Biochemist: The target is phospholipase A2 from Neoptera, with this sequence: MSMKIHDLKINGTFGLLKLDVTYIDYSKEIDQMIRTKWCGTGDIAKNYFDLGTESTVDACCRAHDLCPVKIRAYSKRYNLTNNSLYTKSHCKCDDRLFNCLKGSESQTANIMGNIYFNLVQVPCLEDTKIGRRFRNARNNF

The starting minibinder is: DEFEKYYKRMKKFIDKYISNKENKEYAYEILKEMFKSIKDEDEIKDIIIFLVYLIFKFLKEQQ

Structural biologist: The structures and binding effects we discuss may be plausible, but all are computed and none is measured.

Biochemist: The first step is E29→V in the binder's second helix, where the glutamate has no lasting contact with the target. What happens?

Structural biologist: Predicted binding is weaker, so the starting design remains the parent sequence. Valine finds no partner either, while binder K45 loses its packing against target L85, and binder I48 against target L119. Nothing at position 29 explains those losses.

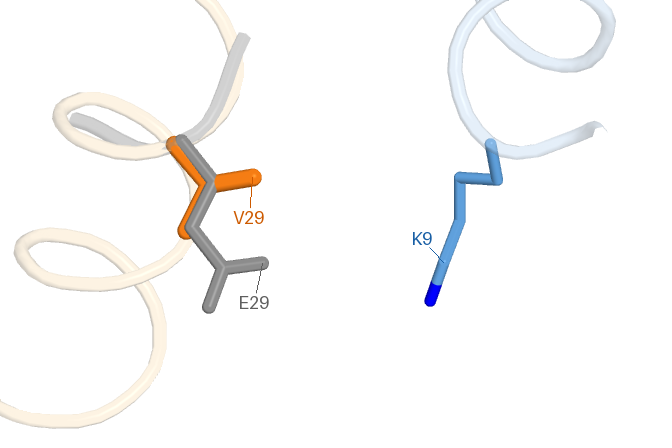
Binder E29→V is shown near target K9, with the old side chain gray, the new one orange and the target blue. Each close-up shows one of several predicted models, with close polar atoms joined by dashes; the text counts only contacts that most of the models share.

Biochemist: What about K45→A, in the third helix? That lysine hydrogen-bonds to the backbone of target L85 and lies against L85 and Y86.

Structural biologist: It comes out ahead in the prediction and becomes the parent sequence. Alanine still touches L85, and binder D42 now reaches that leucine too. A small side chain may let the helix settle against this target loop, making up for the lost hydrogen bond.

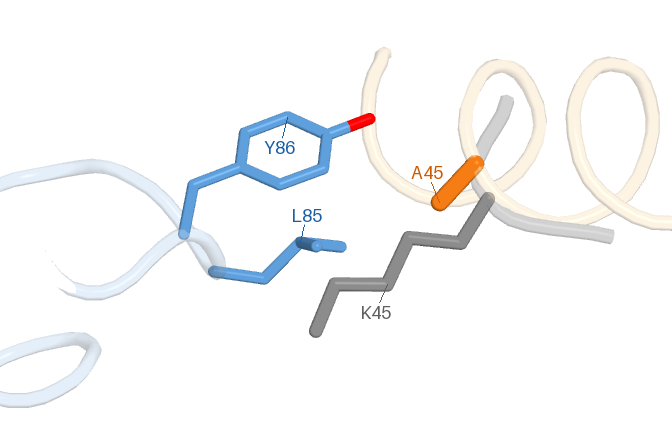
Binder K45→A is shown with target L85 and Y86.

Biochemist: Next are Y26→F and Q63→M together. Binder Y26 rests on target I5 and hydrogen-bonds to its backbone, while Q63, at the binder's tip, has no regular partner.

Structural biologist: The pair is predicted to bind worse and is dropped. The binder repositions, with phenylalanine only grazing target L17 and methionine still unengaged. Losing the tyrosine hydroxyl could matter, but the two changes can't be separated.

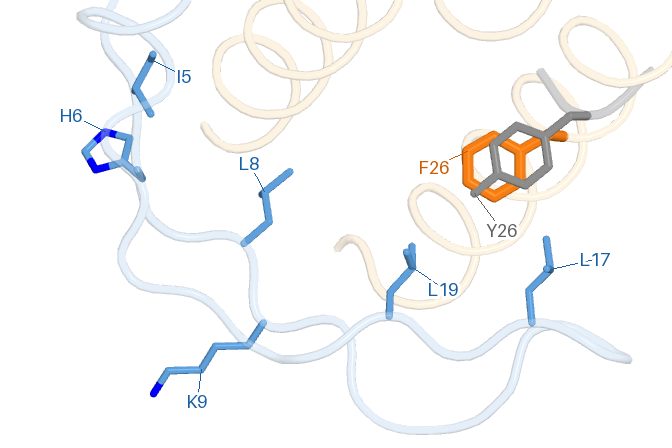
Binder Y26→F is shown with target I5, H6, L8, K9, L17 and L19.

Biochemist: And Y26→E with L59→M? That replaces the same tyrosine on target I5, plus a third-helix leucine lying against target Q107.

Structural biologist: Predicted binding is reduced, so neither is kept. In a shifted arrangement, methionine reaches target I111 as well as Q107, but glutamate holds on to nothing. Both replacements of binder Y26 lose the contact with I5, a possible shared cause, though neither comes alone.

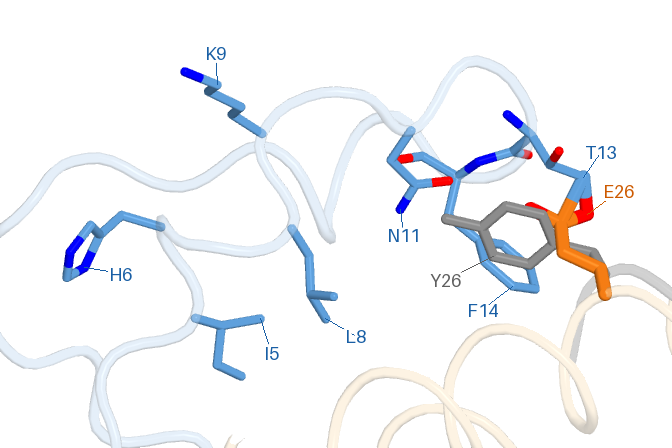
Binder Y26→E is shown with target I5, H6, L8, K9, N11, T13 and F14.

Biochemist: D46→K reverses a charge in the third helix, where the aspartate has no consistent target contact. Does that register?

Structural biologist: Predicted binding is essentially unchanged, and the parent sequence stands. The binder sits differently, but lysine finds no stable partner, which may be why the charge matters little here.

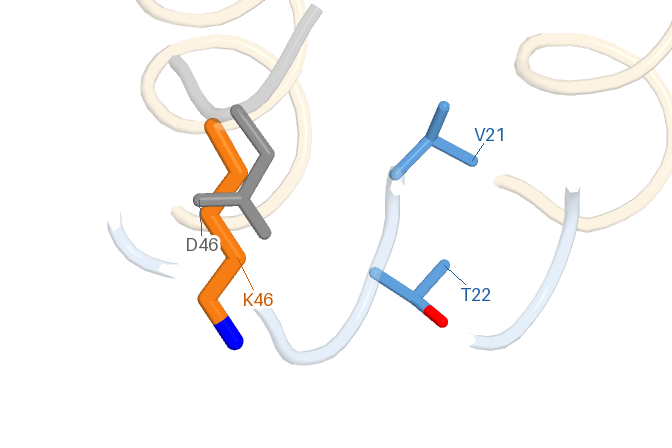
Binder D46→K is shown with target V21 and T22.

Biochemist: How about R9→F in the first helix? The arginine lies against target L119 and Q121, hydrogen-bonding to Q121 and to the L119 backbone.

Structural biologist: That is expected to be a much weaker binder, and it is set aside. Phenylalanine meets target N118 and L119 but cannot make those hydrogen bonds. As the binder moves, its F56 gains target I30 and T108, but its F13, K16 and Y17 each lose an interaction. Arginine's polar tip probably holds the first helix in register.

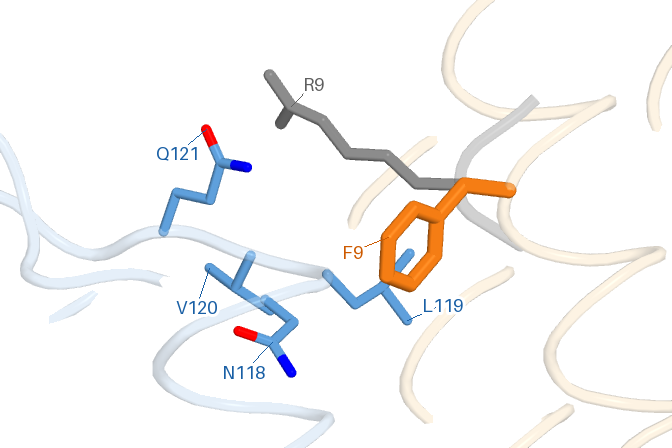
Binder R9→F is shown with target N118, L119, V120 and Q121.

Biochemist: Now take F13→W, Y26→F and K60→H. Binder F13 sits on target N114, I115 and L119, Y26 has its hold on target I5, and K60 just brushes target M33.

Structural biologist: They fall far behind in the prediction and are discarded. The binder shifts, tryptophan trades L119 for target I111, and neither of the other new residues keeps a partner. Binder D42 also leaves target L85. The larger ring may crowd the site, but the blame could lie with any of the three.

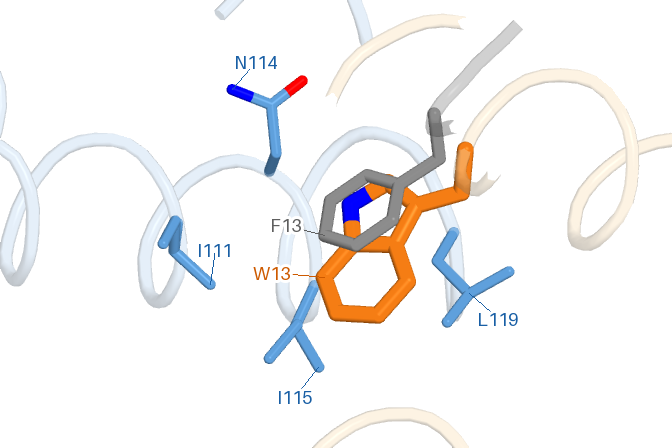
Binder F13→W is shown with target I111, N114, I115 and L119.

Biochemist: What does K60→I do alone, given the lysine's slight contact with target M33?

Structural biologist: Predicted binding stays about level, so lysine remains. Isoleucine settles against M33 as the binder adjusts, but extra nonpolar contact at this edge apparently adds little.

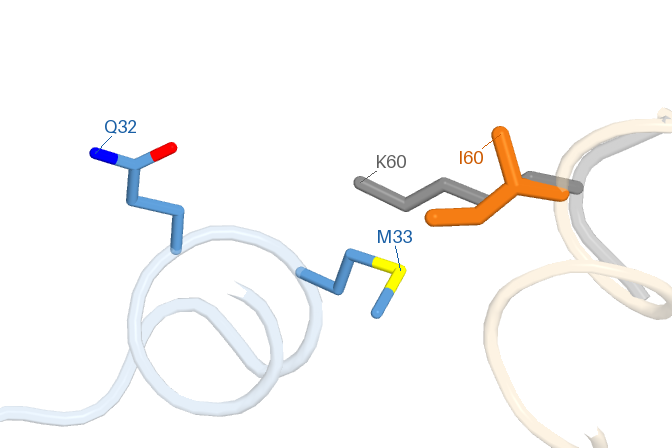
Binder K60→I is shown with target Q32 and M33.

Biochemist: The next step combines R9→F, E29→D and Y53→T. Binder R9 bonds to target L119 and Q121, and binder E29 is unengaged. Binder Y53 spreads over the target's Y26, E29, I30 and M33.

Structural biologist: Predicted binding is far weaker, and the parent sequence is retained. No reliable arrangement emerges, so I can't describe new contacts. R9→F is already costly alone, and removing the broad ring at 53 may compound that.

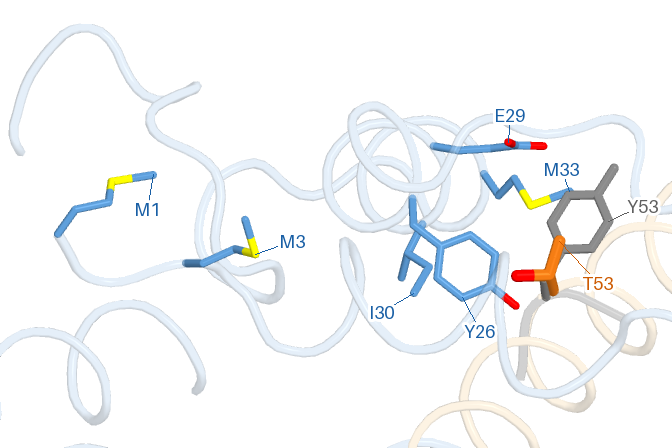
Binder Y53→T is shown with target M1, M3, Y26, E29, I30 and M33.

Biochemist: What about M34→K with V52→T? In the parent sequence, binder M34 in the second helix touches target L17, and V52 in the third sits against target I30 and I115.

Structural biologist: This design is predicted to bind better, and both changes carry forward. Lysine has no persistent contact, while threonine, shaped much like valine, keeps both isoleucines. The binder resettles, its F56 gaining target T108 and its F13 losing target N114. The contacts don't clearly explain the gain or assign it to either change.

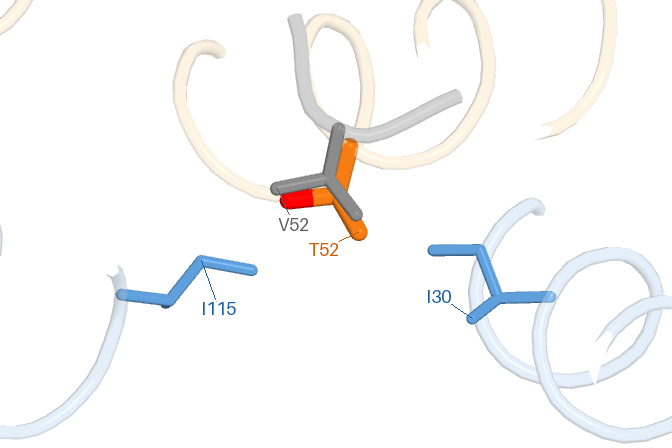
Binder V52→T is shown with target I30 and I115.

Biochemist: Then come F13→L, D42→L and D46→K. Binder F13 now touches target I115 and L119, D42 hydrogen-bonds to target Y74 and meets L85, and D46 is still free.

Structural biologist: Predicted binding is improved, making this the parent sequence. L13 keeps both partners and regains target N114. L42 gives up the Y74 bond and lies against target K18 and L85. K46 hydrogen-bonds to the K18 backbone and rests on target Y23, while binder E41 gains packing and a backbone hydrogen bond at L85. Since D46→K alone made no clear difference earlier, any benefit from it may depend on the surrounding changes.

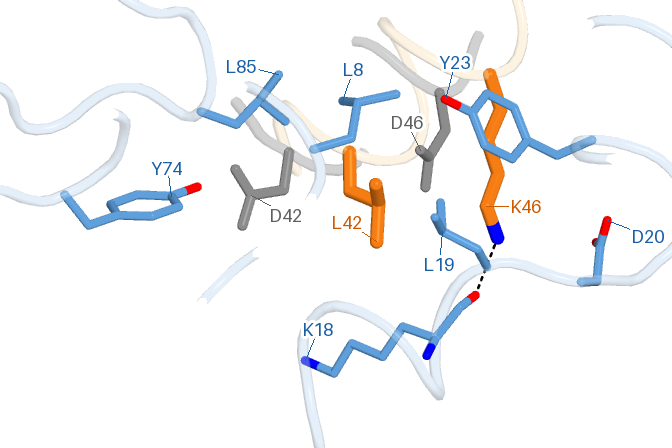
Binder D42→L and D46→K are shown with target L8, K18, L19, D20, Y23, Y74 and L85.

Biochemist: Suppose L42→A trims that new leucine, which touches target K18 and L85?

Structural biologist: There is little difference in predicted binding, and leucine stays. Alanine only skims L85, and binder L59 picks up target I111. The leucine's bulk therefore seems not to be what drives the previous gain.

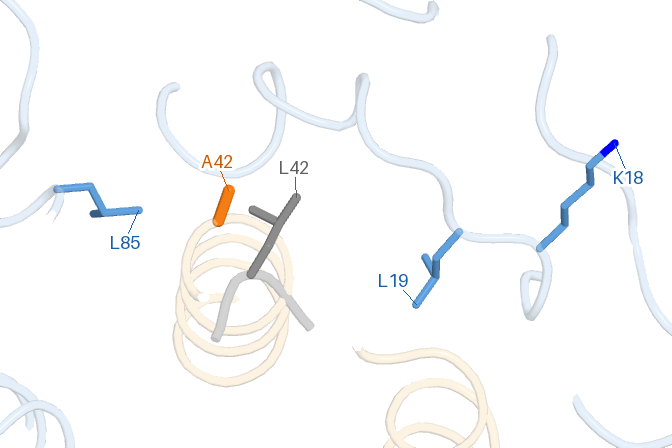
Binder L42→A is shown with target K18, L19 and L85.

Biochemist: How do E41→V and Y53→W fare? Binder E41 lies along target S84, L85 and Y86, hydrogen-bonding to S84 and the L85 backbone. Y53 covers the target's Y26, E29, I30 and M33.

Structural biologist: They come out behind in the prediction and aren't adopted. Tryptophan keeps the tyrosine's partners and adds a hydrogen bond to target E29, but valine retains only packing on L85. Binder A45 loses that leucine, and binder L13 loses target I115. I suspect the missing polar grip on the loop, though the tryptophan may contribute.

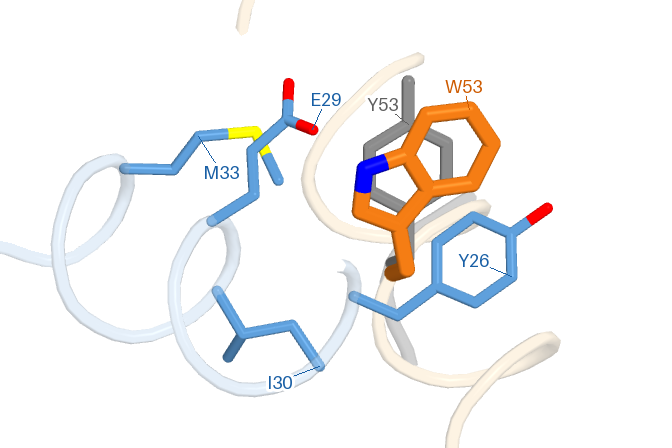
Binder Y53→W is shown with target Y26, E29, I30 and M33.

Biochemist: And M10→W, where the first-helix methionine leans on target L119?

Structural biologist: Predicted binding is sharply reduced, so methionine is kept. Tryptophan still touches L119, while binder Y17 loses its packing on target N114 and binder L59 gains target I111. A rigid, bulky ring may fit poorly here, although these modest differences hardly explain so large a drop.

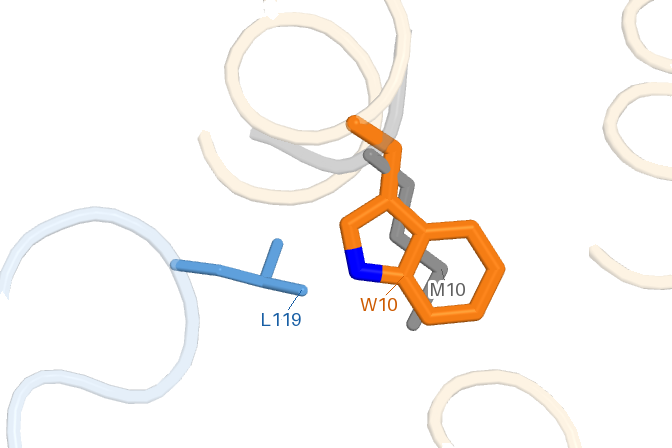
Binder M10→W is shown with target L119.

Biochemist: What of L13→I with K16→R? Binder L13 contacts target N114, I115 and L119, and K16 only grazes target N110 and N114.

Structural biologist: The prediction puts them roughly even with the parent sequence, which stays. Isoleucine keeps N114 and L119 but loses I115, and arginine remains peripheral, also brushing target F141. Such conservative changes appear tolerated, at least together.

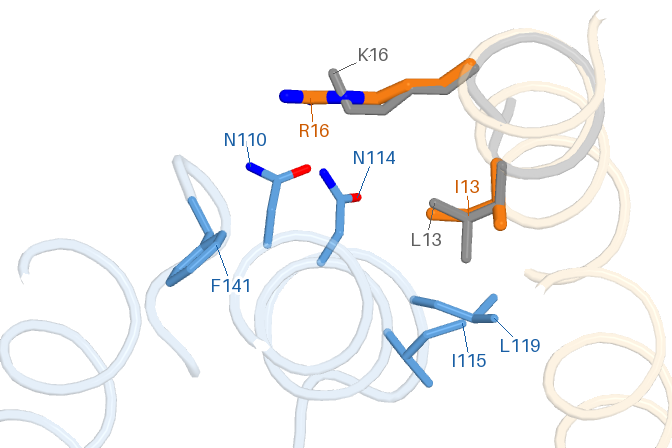
Binder L13→I and K16→R are shown with target N110, N114, I115, L119 and F141.

Biochemist: Consider Y6→R and F56→A. Binder Y6 lightly touches target L119 and V120, whereas F56 nestles among target M33, I34, T108, I111 and M112.

Structural biologist: That design is predicted to bind much worse and goes no further. Arginine just brushes L119, and alanine reaches only M33. Binder L59 gains target I111, but binder R9 and E41 each lose a hydrogen bond, and L13 leaves target I115. Emptying the largely hydrophobic pocket is the likeliest cause, though F56→A isn't isolated.

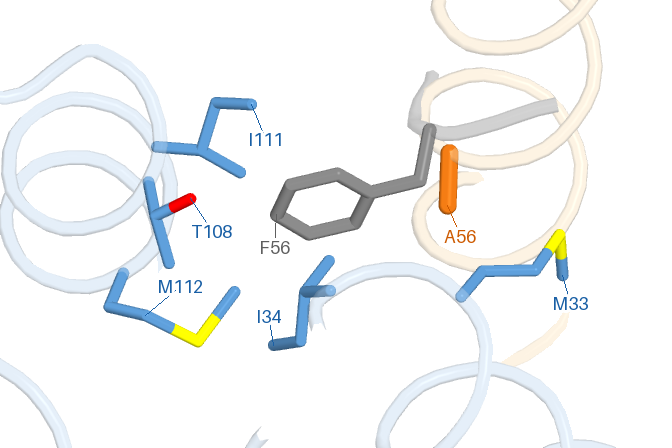
Binder F56→A is shown with target M33, I34, T108, I111 and M112.

Biochemist: I55→V shortens a third-helix side chain resting on target I111. What follows?

Structural biologist: Predicted binding hardly moves, and isoleucine is retained. Valine still reaches I111, so the extra carbon seems dispensable.

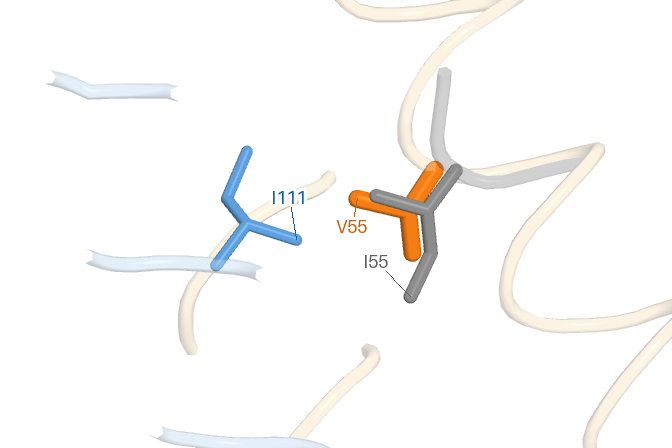
Binder I55→V is shown with target I111.

Biochemist: And Y17→F? This first-helix tyrosine lies against target N110, I111 and N114, and hydrogen-bonds to both asparagines, including the N110 backbone.

Structural biologist: It is expected to bind about equally well, so the parent sequence holds. The ring keeps its packing without the hydrogen bonds. Binder K16 gains a bond to N114, and binder T52 loses target I115. The ring may matter more than the hydroxyl, or K16 may compensate.

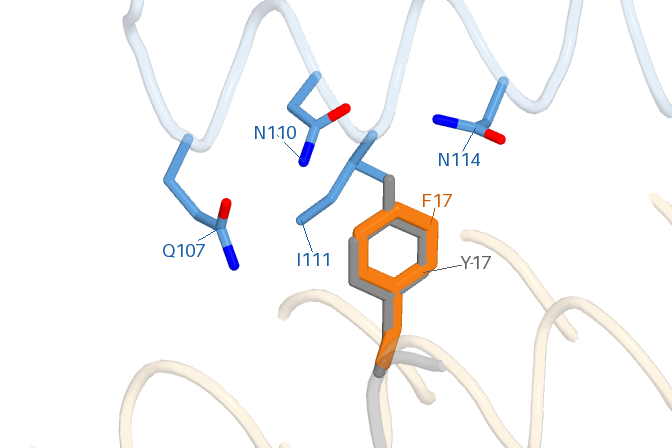
Binder Y17→F is shown with target Q107, N110, I111 and N114.

Biochemist: What happens with R9→K, E41→L and I55→Y? Binder R9 bonds to target L119 and Q121, E41 bonds to target S84 and L85, and I55 touches target I111.

Structural biologist: Predicted binding is much weaker, and none is kept. The complex is too uncertain to read contacts from. Disturbing two polar anchors at once is a plausible cause, but the bulkier residue at 55 could also interfere.

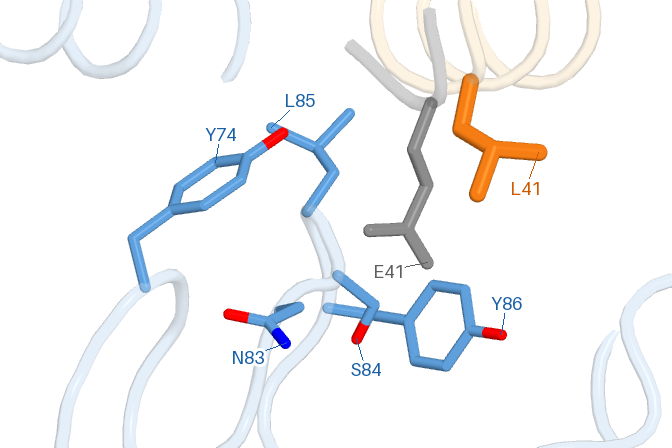
Binder E41→L is shown with target Y74, N83, S84, L85 and Y86.

Biochemist: Which design is best overall?

Structural biologist: The one carrying F13→L, M34→K, D42→L, K45→A, D46→K and V52→T. It is predicted to bind far better than the starting design, with a confidently modelled interface. Its sequence is: DEFEKYYKRMKKLIDKYISNKENKEYAYEILKEKFKSIKDELEIAKIIIFLTYLIFKFLKEQQ

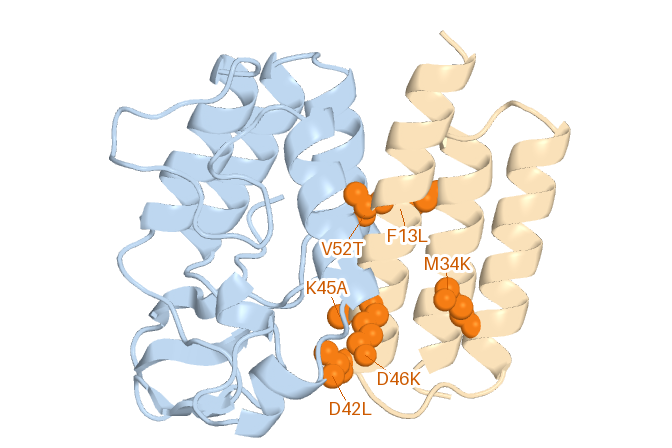
The final complex shows the target in pale blue and the binder in pale orange, with side chains that differ from the start as orange spheres.

Biochemist: So what does this target want from a binder?

Structural biologist: The predictions favor a mostly nonpolar helical face with polar anchors at its edges. On the binder's third helix, aromatic F56 fills the pocket around target M33, I34, I111 and M112. Binder Y53, I49 and F50 cover the area around target Y26, and compact T52 fits against target I30 and I115. On the first helix, they favor arginine at 9 for bonding to target Q121 and the L119 backbone, flexible methionine at 10, a medium aliphatic residue at 13 and an aromatic ring at 17.

At the target's S84 to Y86 loop, the favored binder has a hydrogen-bonding glutamate at 41 and a small residue at 45, while its K46 reaches the target's K18 backbone. Binder positions 42, 55 and 60 allow some latitude.

The clearest things to avoid are phenylalanine at binder position 9, tryptophan at 10 and, less severely, valine at 29. On the weaker evidence of combined changes, the predictions also disfavor shrinking binder F56, making E41 nonpolar, putting tryptophan at 13, or replacing the binder's Y26 or Y53.